Designing a minibinder against a Rhodanobacter DUF2249 protein

A cysteine flanked by two prolines marks one edge of the binding site on the target, a DUF2249 domain-containing protein from Rhodanobacter. The starting design is a helical minibinder of 77 residues. All structures and binding outcomes described here are computed predictions, not measurements.

Target sequence: MSANQTFHDLRAVDAAWPEYDLRQLPCPEPMQRALAVAGALAAGQAVQVLTPQKPLPLLDVLQARGLQTCVSALPDGGVCVLIRCPDHDGPTGA

Starting design: SSSLEERVRRLFSEAWREVARRRGVEFNEEAYRRFYPLVLELVRELAARRGEISEEAIRRFITRLLAYHNLWWWVEQ

Backbone model:
């Protein structure tokens, strides 16, 4: 219980974050859905979205909104974008 | 000179029509109408957060957005 307090703020908890596969959605739903799920994040929460390629315009908007993003390759093609709302606008986020 | 909305409208319309031409498909007006408000909203947000945005930056954002939705895949990216 007490260990939560020390590592909760910026630690990405690898507990089943919601995952949304956007690779099959028709235009413009991939962008709309990604922004909607990102906009619903509370502080310290994250989601994963799957896209067919690195989504530069999405990343641009998410970063401008102050969200943290991490892009990683998927074994079957495409990428996973982890989108995280920081716990606070502290030094690590600023 | 033109407003931000006029610039976005022109640049997006040009890019969308070029995609349709290159793919040999009809211009999909319904998809364009759903997509355009999103593009305008996002460009306005970027401009507000960054203080300014050039036509080059708007064009780049739109081009990447179209590539992201597989609308520009035959153009080298």
């Amino acid at each position: 219980m007490s260990a939560n307090q020390t590592f909760h703020d910026l630690r990405a908890v690898d507990a089943a974050w919601p995952e949304y596969d956007l690779r099959q959605l028709p235009c413009p739903e991939p962008m709309q859905r990604a922004l909607a799920v990102a906009g619903a994040l509370a502080a310290g929460q994250a989601v994963q979205v799957l896209t067919p390629q690195k989504p530069l315009p999405l990343l641009d908007v998410l970063q401008a909104r102050g969200l943290q993003t991490c892009v990683s390759a998927l074994p079957d093609g495409g990428v996973c974008v982890l989108i995280r709302c920081p716990d606070h606008d502290g030094p690590t986020g600023a | 000179s033109s407003s931000l909305e006029e610039r976005v409208r022109r640049l997006f319309s040009e890019a969308w029509r070029e995609v349709a031409r290159r793919r040999g498909v009809e211009f999909n007006e319904e998809a364009y109408r759903r997509f355009y408000p999103l593009v305008l909203e996002l460009v306005r947000e970027l401009a507000a957060r960054r203080g300014e945005i050039s036509e080059e930056a708007i064009r780049r954002f739109i081009t990447r957005l179209l590539a992201y939705h597989n609308l520009w895949w035959w153009v080298e990216q």

The target's Cys27 and Pro28 lie in a loop, beside a largely nonpolar surface formed by Pro30, Met31, Leu35, Pro57 and Val61. Polar residues, including Gln53, Asp60 and Arg65, line its rim. The binder meets this site mainly with its second and third helices. Each variant below carries one edit and is compared with the baseline, the best design up to that point, which is initially the starting design.

1. Glu45Asp shortens an acidic side chain in the binder's second helix, where the glutamate packs against the target's Arg65 and forms a salt bridge with it. The variant's predicted affinity appears far lower than the baseline's, and the edit is dropped. No reliable bound arrangement emerges, so there are no new contacts to inspect. As the charge is unchanged, the cause may be aspartate's shorter reach or its poorer fit to a helix.

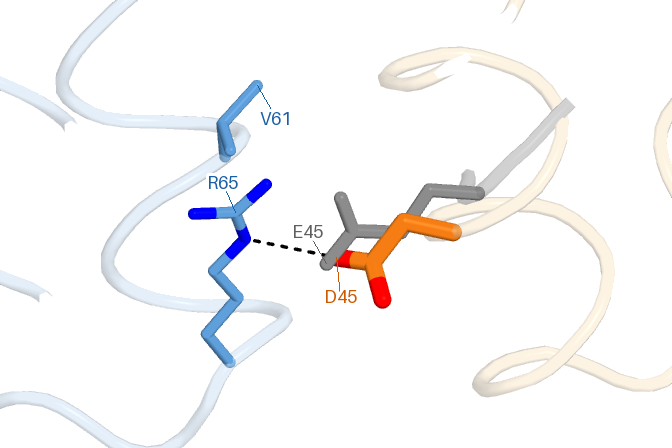
Glu45Asp beside the target's Val61 and Arg65, with the old side chain in gray, the new one in orange and target residues in blue. Here and below, any dashes link polar atoms that lie close in one sampled model; the text goes by what most predictions agree on, which may be fewer bonds.

2. Leu38Arg puts a long, charged side chain in the second helix, replacing a leucine that rests on the target's Met31. In the model, this makes the binder less sticky toward the target, so the baseline stands. The arginine lies against Gln32 instead. The binder also loses salt bridges to the target's Glu29 and Asp60 and a backbone hydrogen bond to Gln53. Methionine probably needs a nonpolar partner here.

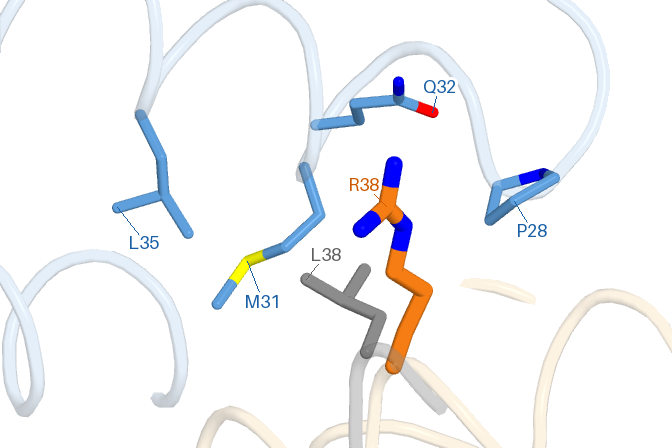
Leu38Arg with the target's Pro28, Met31, Gln32 and Leu35.

3. Arg64Lys exchanges one positive residue for another in the third helix, where the arginine lies against the target's Leu56 and Pro57. The predicted effect on binding is essentially nil, and the edit is not kept. Lysine touches Pro57 and forms a salt bridge with Asp60, while the binder's Arg50 loses its own bridge to that aspartate. One charge pair may simply be replacing another.

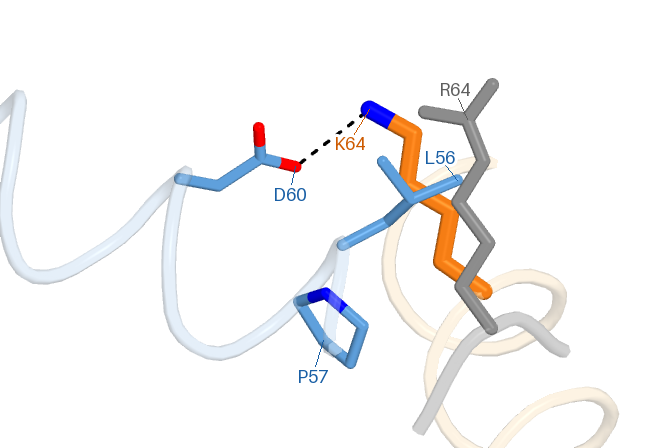
Arg64Lys with the target's Leu56, Pro57 and Asp60.

4. Arg64Thr replaces the same arginine, the neighbor of the target's Leu56 and Pro57, with a short, uncharged residue. Given this edit, the binder is expected to bind about as well as before, and arginine stays. Threonine keeps only the Pro57 contact, which suggests that neither length nor positive charge matters much here.

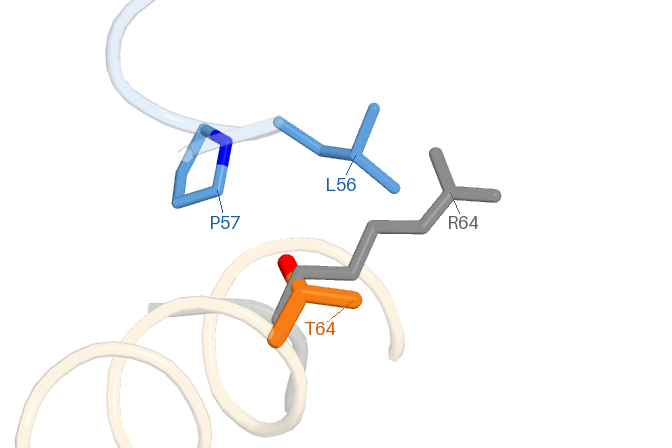
Arg64Thr with the target's Leu56 and Pro57.

5. Leu42Phe enlarges a second-helix residue that sits among the target's Met31, Leu35 and Val61. Computed affinity falls far below that of the baseline, which keeps its leucine. The variant cannot be placed on the target with any confidence. Both side chains are hydrophobic, so shape is the likely problem: a rigid ring may not fit a space bounded by three target residues.

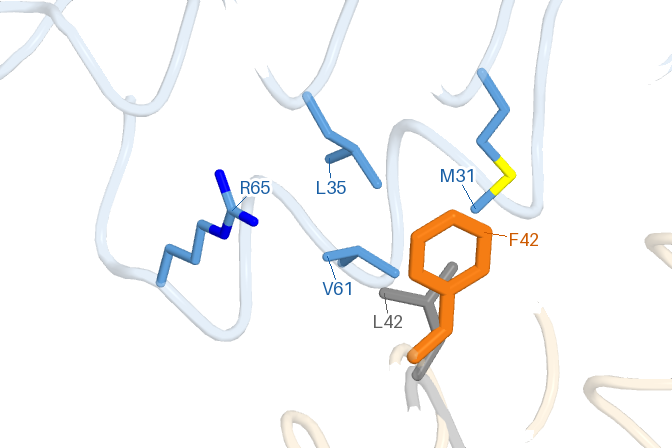
Leu42Phe with the target's Met31, Leu35, Val61 and Arg65.

6. Glu45Tyr substitutes a neutral aromatic residue for the glutamate paired with the target's Arg65. The modelled binder becomes much less sticky, and the edit is discarded. Again the prediction yields no dependable complex. Tyrosine can stack against arginine, but it cannot form a salt bridge, and its ring seems a poor substitute for a flexible acid here.

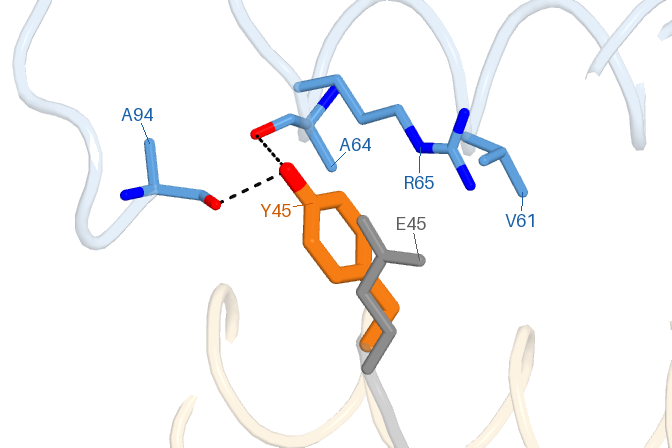
Glu45Tyr with the target's Val61, Ala64, Arg65 and Ala94.

7. Val39Ala trims a second-helix residue that has no consistent contact with the target. What this does to predicted binding is improve it, and the variant becomes the baseline. Alanine makes no steady contact either, but the binder's Leu38 now reaches the target's Pro28 and its Phe61 reaches Asp60. Salt bridges to Glu29 and Asp60 disappear, as does a contact with Pro30. These shifts do not clearly explain the gain. Alanine favors helices more than valine does, and its smaller size may let the binder's helices settle differently.

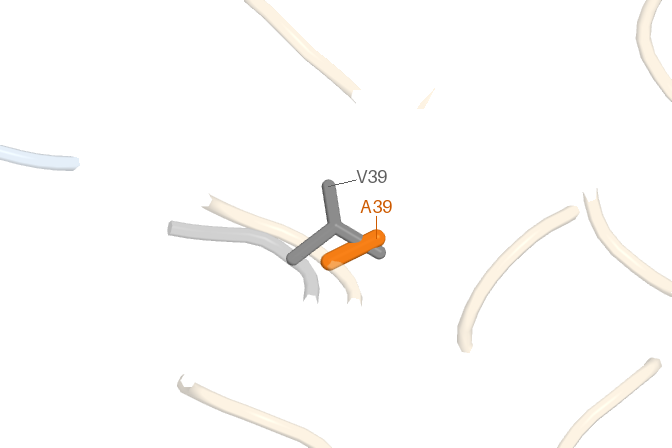
Val39Ala, with no target residue near enough to be drawn.

8. Ala67Ser adds a hydroxyl group to a third-helix residue whose backbone forms a hydrogen bond with the target's Gln53. With this edit, the binder is predicted to bind no differently, so it is not carried forward. Serine only grazes Gln53, and the binder's Trp74 picks up a contact with Cys27. The hydroxyl apparently finds no useful partner.

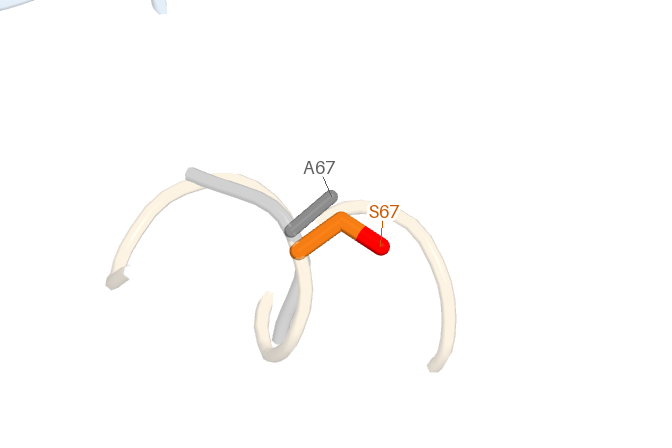
Ala67Ser, with no target residue within drawing range.

9. Tyr68Phe removes the hydroxyl from a third-helix ring. In the baseline, the tyrosine rests on the target's Pro55 and Pro57 and makes a backbone hydrogen bond to Gln53. The variant's predicted affinity is higher, and it takes over as the baseline. Phenylalanine keeps those interactions and adds packing against Pro30, Thr51, Pro52 and Gln53, while the binder's His69 gains a contact with Met31. Burying an unpaired hydroxyl is costly, so a plain ring probably nestles more easily among these prolines.

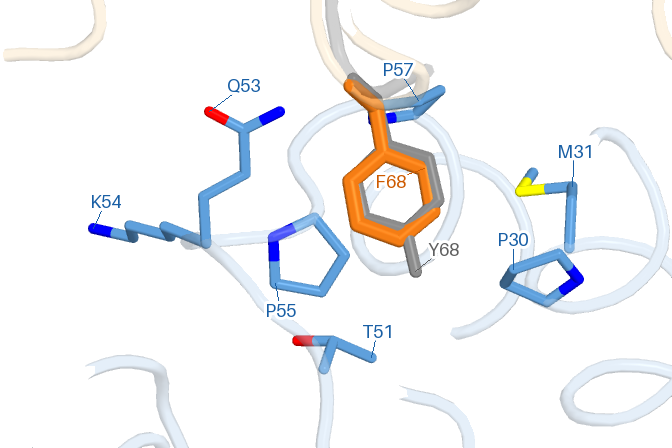
Tyr68Phe with the target's Pro30, Met31, Thr51, Gln53, Lys54, Pro55 and Pro57.

10. Leu65Phe places a ring in the third helix, where the leucine touches the target's Met31 and Pro57. The edit makes the modelled binder stickier and joins the baseline. Of those two partners, phenylalanine keeps only Pro57. The binder also loses contacts with Pro30 and Val61 and the Arg50 salt bridge to Asp60, which had returned with the previous edit. The contacts alone do not account for the gain, though an aromatic face may suit the proline ring better, or help brace the binder's own core.

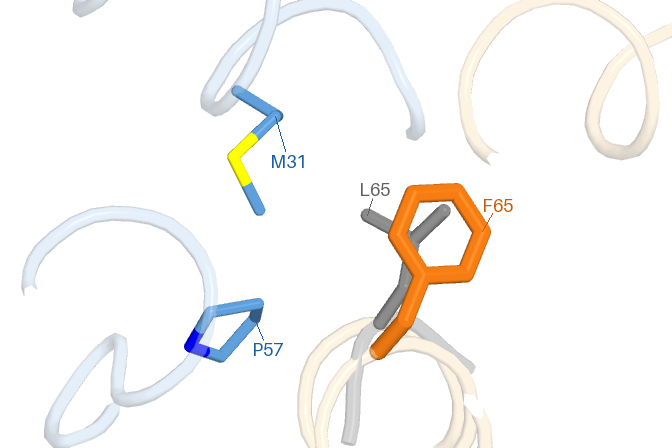
Leu65Phe with the target's Met31 and Pro57.

11. Ser3Glu adds a negative charge near the binder's N-terminus, at a loop position with no steady target contact. This does essentially nothing to predicted binding, and serine is retained. The glutamate also stays clear of the interface. The salt bridge from the binder's Arg50 to the target's Asp60 reappears without benefit, suggesting that it contributes little.

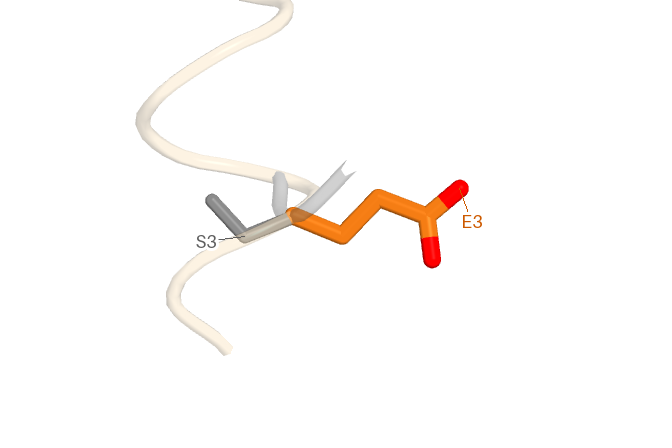
Ser3Glu, with no target residue close enough to show.

12. Phe61Ile exchanges a third-helix ring that packs against the target's Pro57 for a branched aliphatic side chain. So edited, the binder is expected to bind far worse, and the baseline is unchanged. Isoleucine scarcely reaches Pro57, and the binder's Phe68 loses its contact with that proline too. New contacts from the binder's Glu45 to Val61 and from Leu46 to Asp60 do not compensate. The ring at 61 probably both covers Pro57 and supports the packing around it.

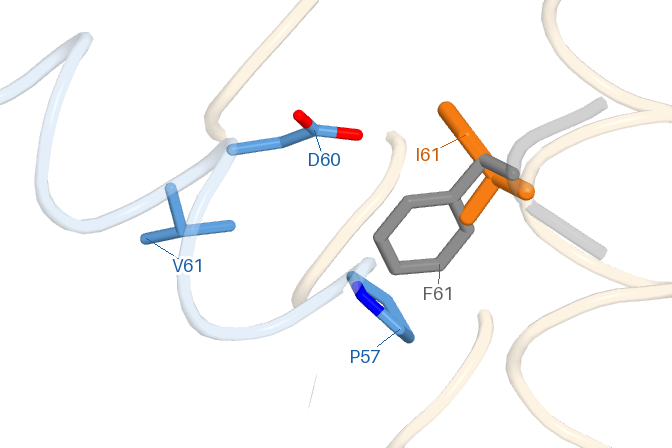
Phe61Ile with the target's Pro57, Asp60 and Val61.

13. Leu38Thr puts a small polar residue in place of a leucine that now spans the target's Pro28, Met31 and Gln32. Predicted affinity comes out far lower than the baseline's, so the edit is set aside. Threonine forms a hydrogen bond with Gln32 but gives up the leucine's packing, and added binder contacts with Asp60 do not make up for it. As with arginine here, engaging Gln32 appears to be a poor trade for covering Met31.

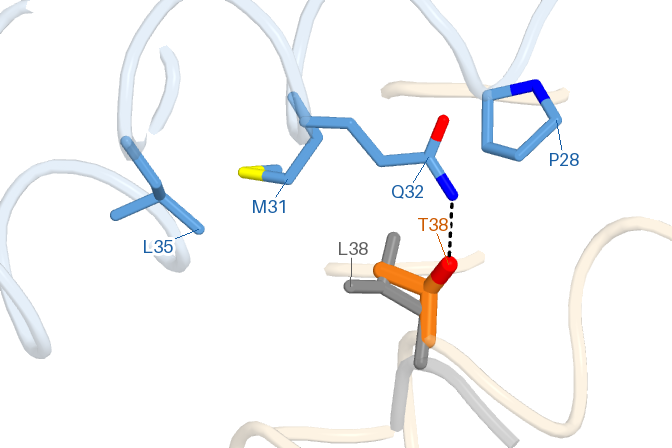
Leu38Thr with the target's Pro28, Met31, Gln32 and Leu35.

14. Glu45Arg reverses the charge of the binder residue that packs and pairs with the target's Arg65. The model shows a much less sticky binder, and glutamate remains. No trustworthy bound arrangement is found. The likely reason is that two positive groups would face each other where a salt bridge had been.

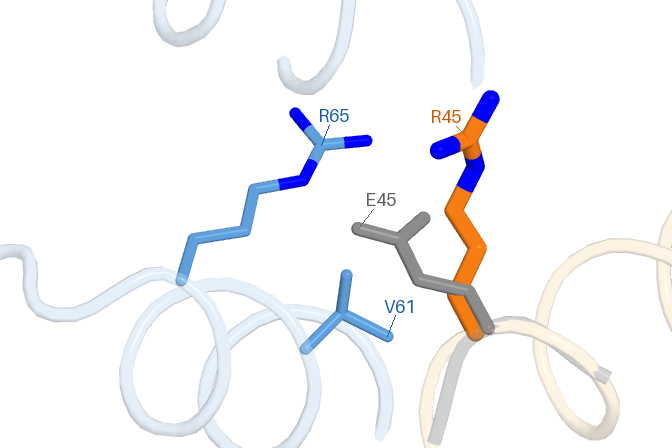
Glu45Arg, laid onto the earlier design's pose, with the target's Val61 and Arg65.

15. Phe65Tyr adds a hydroxyl to the binder ring at position 65, which rests on the target's Pro57. The effect on computed binding is negligible, and the baseline keeps phenylalanine. Tyrosine touches both Met31 and Pro57, and the binder's Leu46 and Arg50 gain contacts with Asp60. The ring itself seems to be what counts, with room here for a hydroxyl that position 68 disfavors.

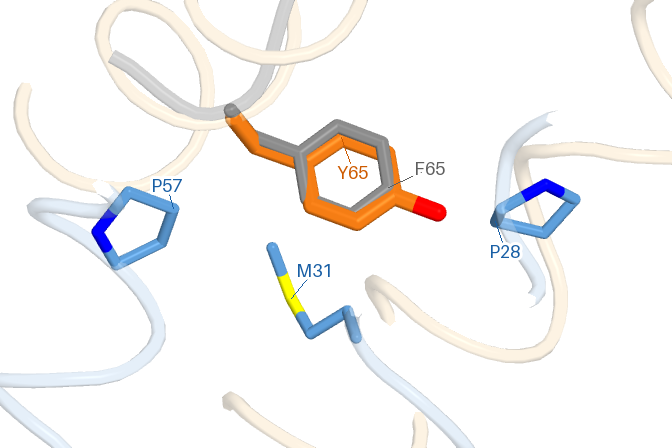
Phe65Tyr with the target's Pro28, Met31 and Pro57.

16. Glu45Asp is now made in a baseline carrying Val39Ala, Tyr68Phe and Leu65Phe, where the glutamate still packs against the target's Arg65 and forms a salt bridge with it. With this edit, the binder is again predicted to bind far worse, and it is not adopted. This time a bound arrangement is available: aspartate keeps the salt bridge but loses the packing. Charge alone therefore seems insufficient. Glutamate's extra methylene may let it lie along the arginine while also keeping the helix more stable.

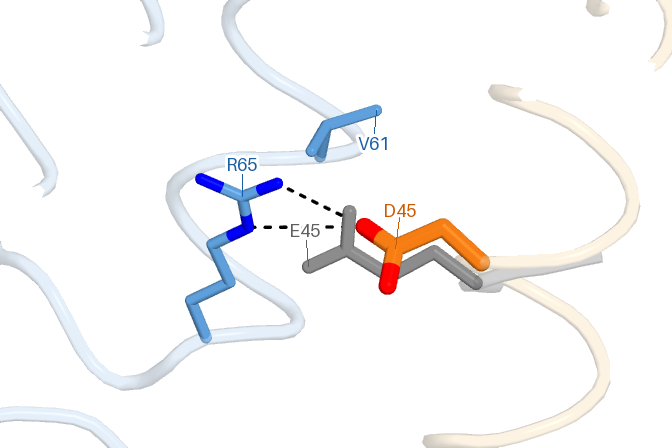
Glu45Asp with the target's Val61 and Arg65.

The best design overall carries Val39Ala, Leu65Phe and Tyr68Phe. It is predicted to bind far better than the starting design, and its interface is modelled with confidence.

Final design: SSSLEERVRRLFSEAWREVARRRGVEFNEEAYRRFYPLALELVRELAARRGEISEEAIRRFITRFLAFHNLWWWVEQ

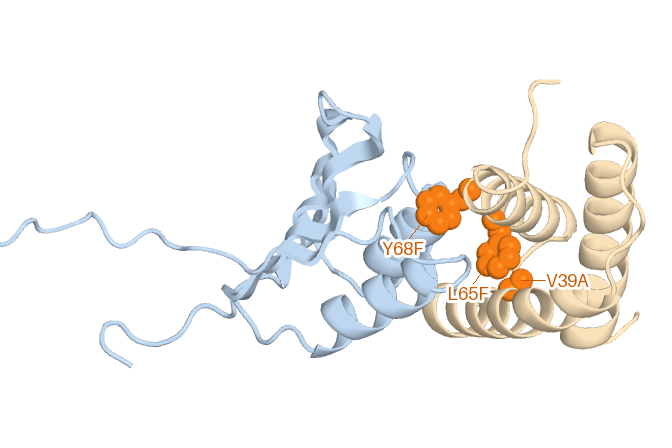
The whole final complex, with the target in pale blue, the binder in pale orange and the side chains that differ from the start as orange spheres.

For this target, the predictions favor close nonpolar packing with one well-placed acid at the rim. On the binder's second helix, they favor leucine at 38 to cover the target's Met31, and leucine at 42 to fit among Met31, Leu35 and Val61. Position 45 is best served by glutamate, which both packs and pairs with the target's Arg65. Alanine is preferred to valine at 39, apparently for indirect reasons.

On the third helix, the predictions favor aromatic rings around the target's Pro57: phenylalanine at 61, phenylalanine or tyrosine at 65, and phenylalanine at 68, which also reaches the loop from Thr51 to Pro55. The binder's Phe35 and His69 cover the target's Cys27 and Pro28, although neither was varied. Binder positions 3, 64 and 67 tolerate the substitutions tried, and salt bridges to the target's Asp60 do not track predicted binding.

The changes to avoid, on these predictions, are a polar or charged residue at 38, a bulky ring at 42, a shorter, aromatic or positive residue at 45, loss of the ring at 61, and a hydroxyl on the ring at 68.